Mutating a nanobody against a HigA family antidote protein

The target is the addiction module antidote protein, HigA family, from Aeromonas: MHNPPHPGELLGKKIGLKIAEAARRLGVSRVSLSRVVNCRASLTSELAYRLELAGCGMASSWLAMQNDYDLAVIRKGPQPAVKALHNEEEIK

The starting nanobody, numbered sequentially along its chain: EVQLVESGGGLVQAGGSLRLSCAASGSTLDIYFMGWYRQAPGKQRVVVASILRSGTALYSNSVKGRFTISRDNAKNTVYLQMNSLKPEDTAVYYCWLINYRGDEYWGQGTQVTVSS

Co-folded model of the target and the binder:
């Protein structure tokens, strides 16, 4: 597979605790964390920073993964006819 | 199946430099992230640096400006150039990767010891 993984796939493997306990330590709701771990919600900048404070990776790494995933999803979907914002001579 | 082999560790004086290498081999080398973690005695394993397939490098604050991560995608190899080494950098350094399925793989580790 060449699609970037959703960061929840890695987070679920790295937590090592029950979701309820991990959520308590991170200061987020159990439901919110569960949705990220189950790849049903984006890993936000707030959660990324909480993970860094908790010693779980770097916030920048988590956010880079989320960005790659989001862009991969968008690129595979349909797009309308998109016109350049500038004429070719202006873009040069 | 996926094997990570680190090299380049050793003993070095404070202020010195070392270059770590880690080569990935195996049947499936669809590698997304590569990087380095380190673990000092009695401490938790923490991230040092990571690098995406695109070459985008990300660093922990404790090593930013002193360490440089790079990768050679054709050789599935990641490097860590460590400059201005401090005794606090003493640790076992682990090579790490994640593939496009989210699976993690770890090397066996290489010891870096920085003496004053």

All structures, and all verdicts on whether a mutation strengthens, weakens or preserves binding, were computed rather than measured.

Round 1. L29S with Y100F was predicted to be neutral, and the starting design remained the running best. In CDR3, Phe100 lay against the target's His2, Asn3 and Pro4 just as tyrosine had, suggesting that the hydroxyl was dispensable. In CDR1, Leu29 had made no lasting contact, and serine only grazed His2.

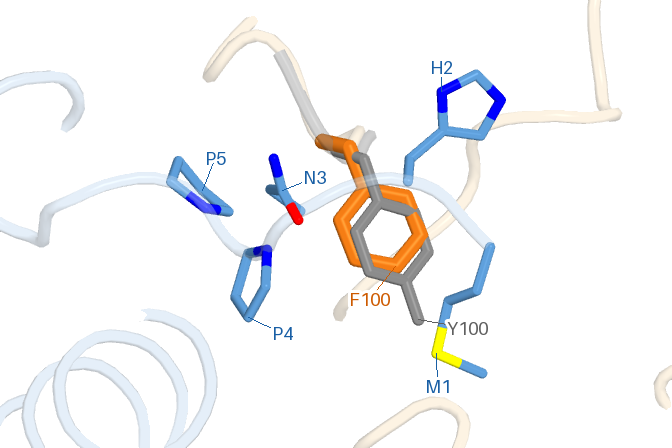
Y100F beside target His2, Asn3 and Pro4, with the old side chain gray, the new one orange and target residues blue. Throughout, dashed lines are the polar contacts of just the one model drawn; a bond that most other predictions lack is treated as absent in the text.

Round 2. Y32D and R101Y together were expected to reduce affinity. Tyr32 in CDR1 had rested on the target's Pro5, Met65 and Asp68 and hydrogen-bonded to Asp68, while Arg101 in CDR3 only brushed Glu9 and Lys13. The variant could not be placed reliably, but aspartate would remove the ring and bring like charges together.

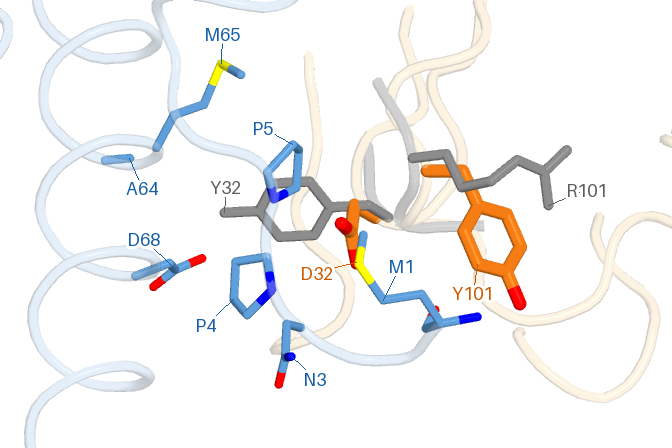
Y32D and R101Y, overlaid on the earlier pose, near target Pro5, Met65 and Asp68.

Round 3. The combination of Y59V, I98Y and E104W was predicted to be deleterious. In CDR3, Ile98 and Glu104 had flanked target Leu10, with Glu104 salt-bridged to Lys14; Tyr59 in CDR2 hardly reached target Met58. The new binding mode was uncertain, though bulky rings might crowd Leu10, and tryptophan cannot form that bridge.

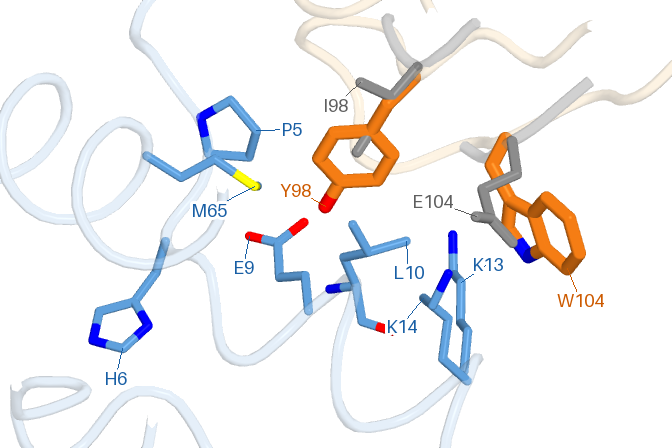
I98Y and E104W near target Leu10 and Lys14.

Round 4. With L58V, Y59R and Y100I, affinity was expected to fall. Leu58 in CDR2 had covered the target's Ser60 and Ser61, next to the peripheral Tyr59. No dependable complex emerged, but isoleucine may have been a poor substitute for the flat ring of Tyr100 against the target's N-terminal loop.

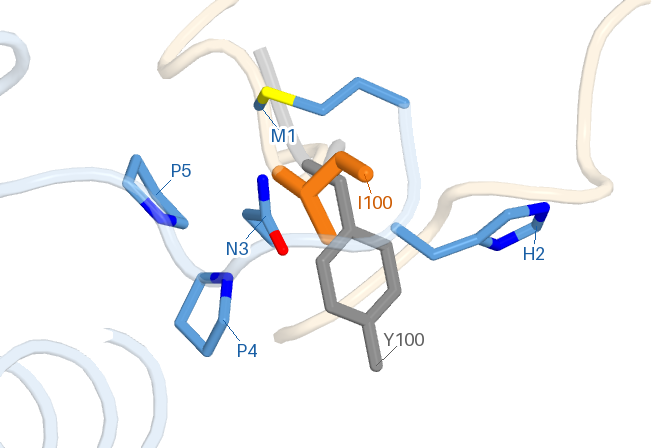
Y100I, overlaid on the earlier pose, beside target His2, Asn3 and Pro4.

Round 5. Pairing Y32F with R101Y was predicted to be deleterious. Phenylalanine kept the ring of Tyr32 but lacked the hydroxyl that bonded to target Asp68. That loss was a plausible cause, although the pose was unreliable and R101Y had also featured in round 2.

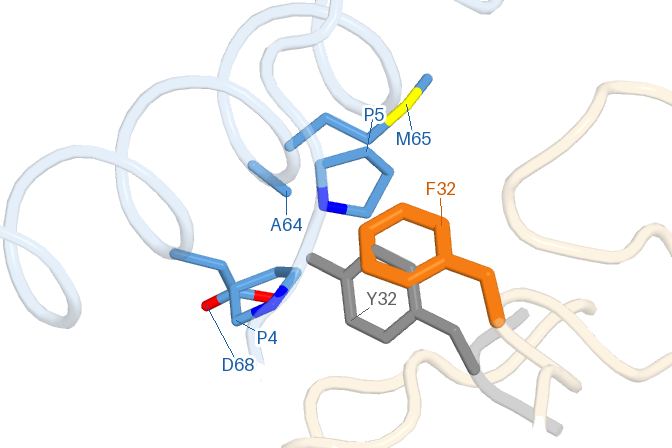
Y32F near target Pro5, Met65 and Asp68.

Round 6. L52I plus Y100E was expected to reduce affinity. Leu52 in CDR2 had sat against target Ala64, and isoleucine would branch closer to the backbone. Glutamate would put a charge where a ring had met target Pro4. Either might have mattered, as the variant's contacts could not be established.

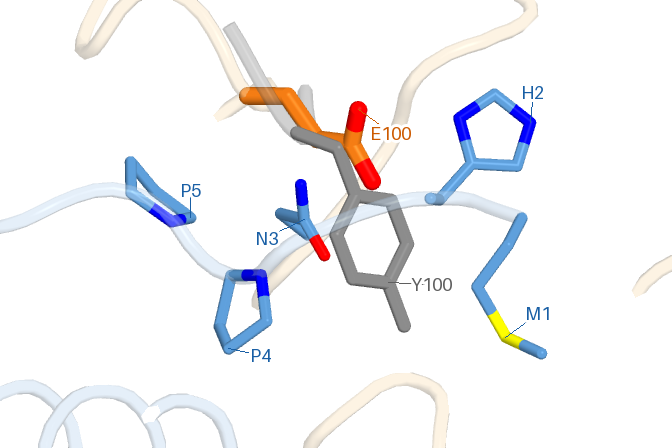
Y100E beside target His2, Asn3 and Pro4.

Round 7. For Y100W with E104K, the prediction was deleterious, and the binding geometry was unresolved. Tryptophan, though aromatic, may have been too large for the site on the target's N-terminal loop. Lys104 would also replace the attraction to target Lys14 with repulsion.

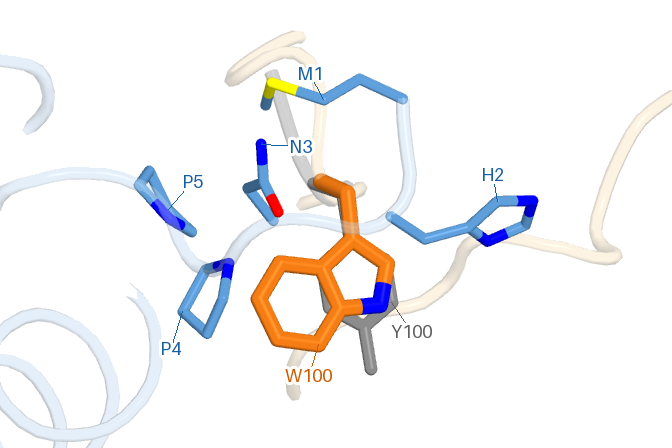
Y100W, overlaid on the earlier pose, beside target His2, Asn3 and Pro4.

Round 8. L58K, Y100T and E104L were jointly expected to reduce affinity. Lysine brought a long, charged chain to the site by target Ser60 and Ser61, threonine offered the N-terminal loop less surface, and leucine could not pair with Lys14. Without a trustworthy structure, these remained possible explanations only.

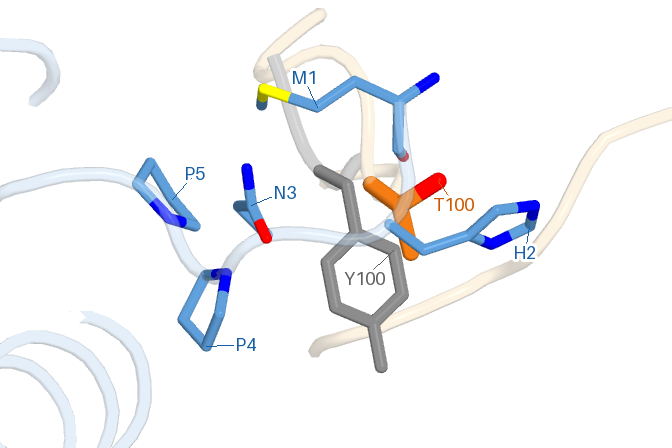
Y100T, overlaid on the earlier pose, beside target His2, Asn3 and Pro4.

Round 9. Y32R with R101K was predicted to be deleterious. Arginine could in principle pair with target Asp68, but might not reproduce the fit of tyrosine on Pro5 and Met65. Lys101 preserved the charge at a marginal contact. The modelled arrangement was too doubtful to test this reasoning.

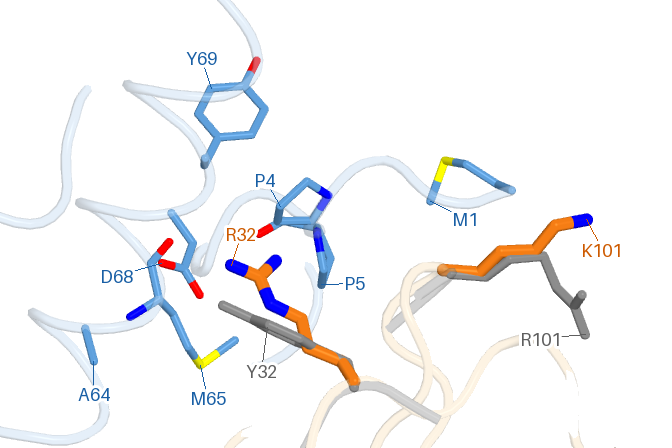
Y32R and R101K, overlaid on the earlier pose, near target Pro5, Met65 and Asp68.

Round 10. Reduced affinity was expected from L52S, Y59F and G102E. Gly102 in CDR3 had hovered near the target's Pro5, Glu9, Leu10 and Lys13, so glutamate might be repelled by Glu9. Ser52 would offer target Ala64 less nonpolar surface, whereas Phe59 was a mild change. No convincing pose was found.

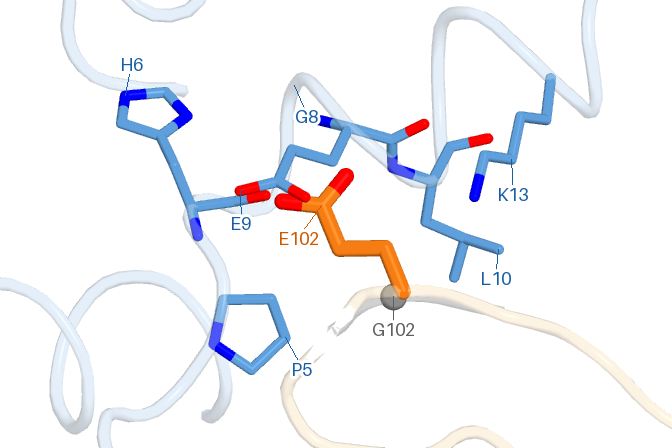
G102E, overlaid on the earlier pose, near target Pro5, Glu9, Leu10 and Lys13.

Round 11. Y32S and G102Q were predicted to be deleterious as a pair, again leaving the complex ill defined. Serine kept a hydroxyl, but was probably too short to reach target Asp68 or cover Met65. Glutamine would bring a polar amide toward the target's nonpolar Pro5 and Leu10.

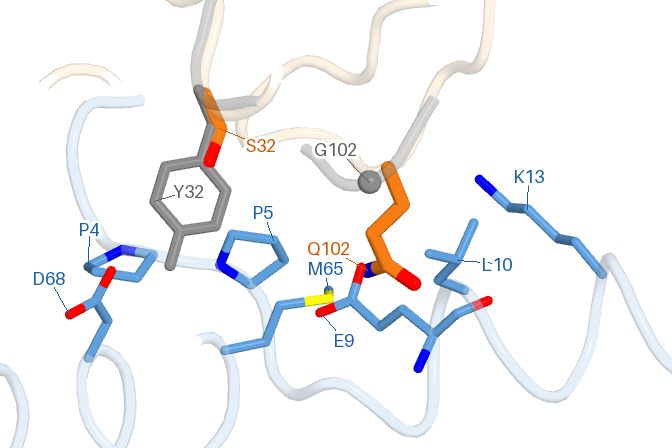
Y32S and G102Q, overlaid on the earlier pose, near target Pro5, Leu10, Met65 and Asp68.

Round 12. F33W, Y100F and D103V together were expected to reduce affinity. Phe33 in CDR1 had leaned on target Met65, and Asp103 in CDR3 had been salt-bridged to Lys13. Since Phe100 was tolerated in round 1, suspicion fell on the bulkier Trp33 or on Val103, though the uncertain structure could not distinguish them.

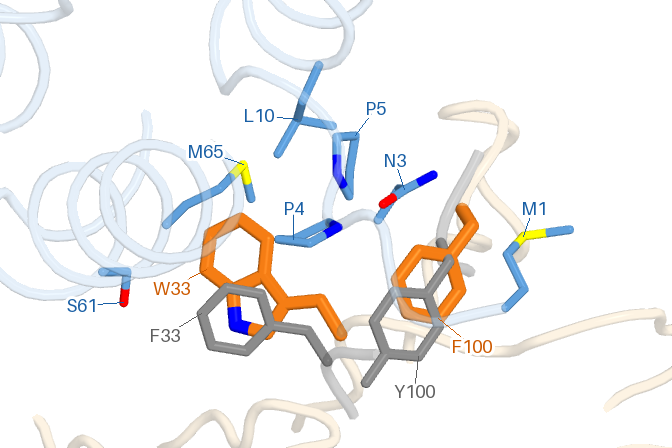
Y100F and F33W near target Pro4, Pro5 and Met65.

Round 13. F33I, Y100F and G102L were expected to enhance affinity greatly, and this variant became the running best. Leu102 nestled against the target's Pro5, Glu9, Leu10 and Lys13, which glycine had only skimmed. Ile33 retained the contact with Met65, and Phe100 those with the N-terminal loop. Filling the gap with a nonpolar side chain was a likely source of the gain, but its share could not be separated from that of Ile33. The salt bridge from Asp103 to target Lys13 disappeared, suggesting that it was not essential.

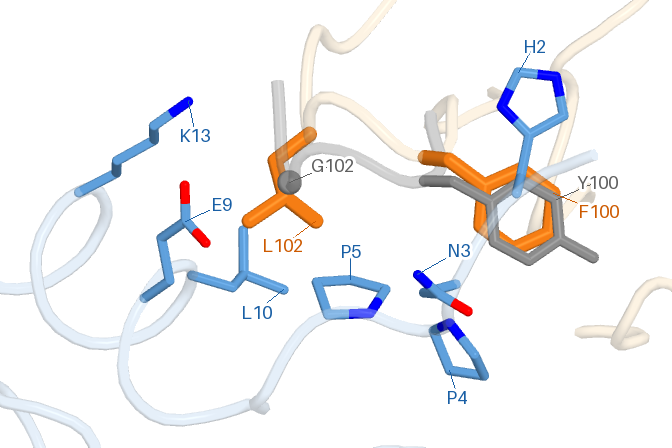
Y100F and G102L against target His2, Pro4, Pro5, Glu9, Leu10 and Lys13.

Round 14. Adding D30L and Y32F to the new running best was predicted to be deleterious. Leu30 in CDR1 met target His2 as aspartate had. Phe32 stayed on Pro5 and Met65 but lost the hydrogen bond to Asp68, and Phe100 slipped off Pro4. CDR2 gained contacts, with Leu52 reaching Met65, Leu58 reaching Ala64 and Ser54 bonding to Asp68, but these apparently did not compensate.

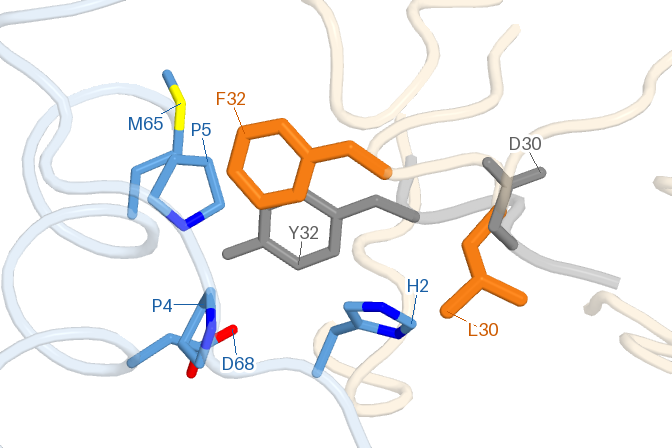
Y32F and D30L near target His2, Pro5, Met65 and Asp68.

Round 15. S50D with I98S was expected to reduce affinity. Asp50 in CDR2 kept serine's hydrogen bond to target Ser61 and also touched Met58, while Ser98 largely lost isoleucine's hold on Leu10. Glu104 now leaned on Leu10, and the backbone of Leu102 bonded to Lys13. Weaker nonpolar packing, or burial of the new charge, could have outweighed those additions.

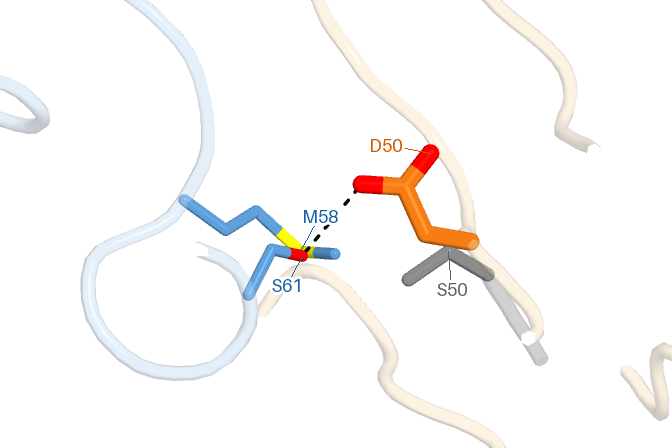
S50D beside target Met58 and Ser61.

Round 16. L29S and L58S were predicted to be beneficial and were carried forward. Leu58 had simply rested on the target's Ser60 and Ser61. Ser58 kept those contacts, reached target Met58, and hydrogen-bonded to Ser60 and the backbone of Ser61. Ser29 again only grazed His2, as in the neutral round 1, so the better polar match at position 58 was the likelier cause.

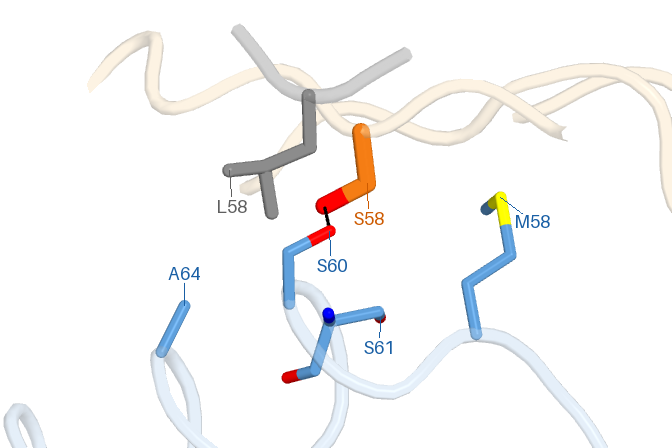
L58S beside target Met58, Ser60 and Ser61.

The best design overall carried L29S, F33I, L58S, Y100F and G102L. It had a confidently modelled interface and was predicted to bind far better than the starting nanobody.

Its sequence: EVQLVESGGGLVQAGGSLRLSCAASGSTSDIYIMGWYRQAPGKQRVVVASILRSGTASYSNSVKGRFTISRDNAKNTVYLQMNSLKPEDTAVYYCWLINFRLDEYWGQGTQVTVSS

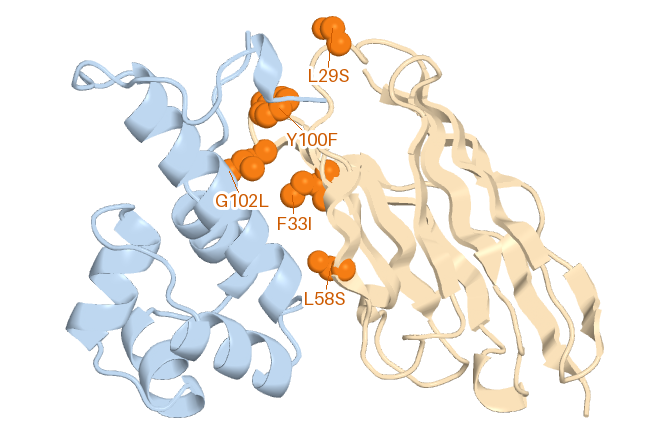
The final complex, with the target pale blue, the nanobody pale orange and mutated side chains as orange spheres.

The predictions favor a nanobody that covers the target's nonpolar patches and supplies hydrogen bonds beside them. In CDR3, this means a phenylalanine or tyrosine ring at 100 against the N-terminal loop, Ile98 on target Leu10, leucine at 102 near Pro5 and Leu10, and acidic Glu104 facing Lys14. In CDR1, Asp30 meets His2, Ile33 sits on Met65, and Tyr32 provides both a ring for Pro5 and Met65 and a hydroxyl for Asp68. Small polar serines at CDR2 positions 50 and 58 suit target Ser60 and Ser61, flanked by nonpolar Leu52 on Ala64 and framework Val47 on target Gly57 and Met58.

The predictions disfavor replacing Tyr32, Ile98 or Glu104, putting tryptophan or a nonaromatic residue at 100, and placing glutamate or glutamine at 102. Because every variant combined mutations, these cautions are inferences rather than isolated effects.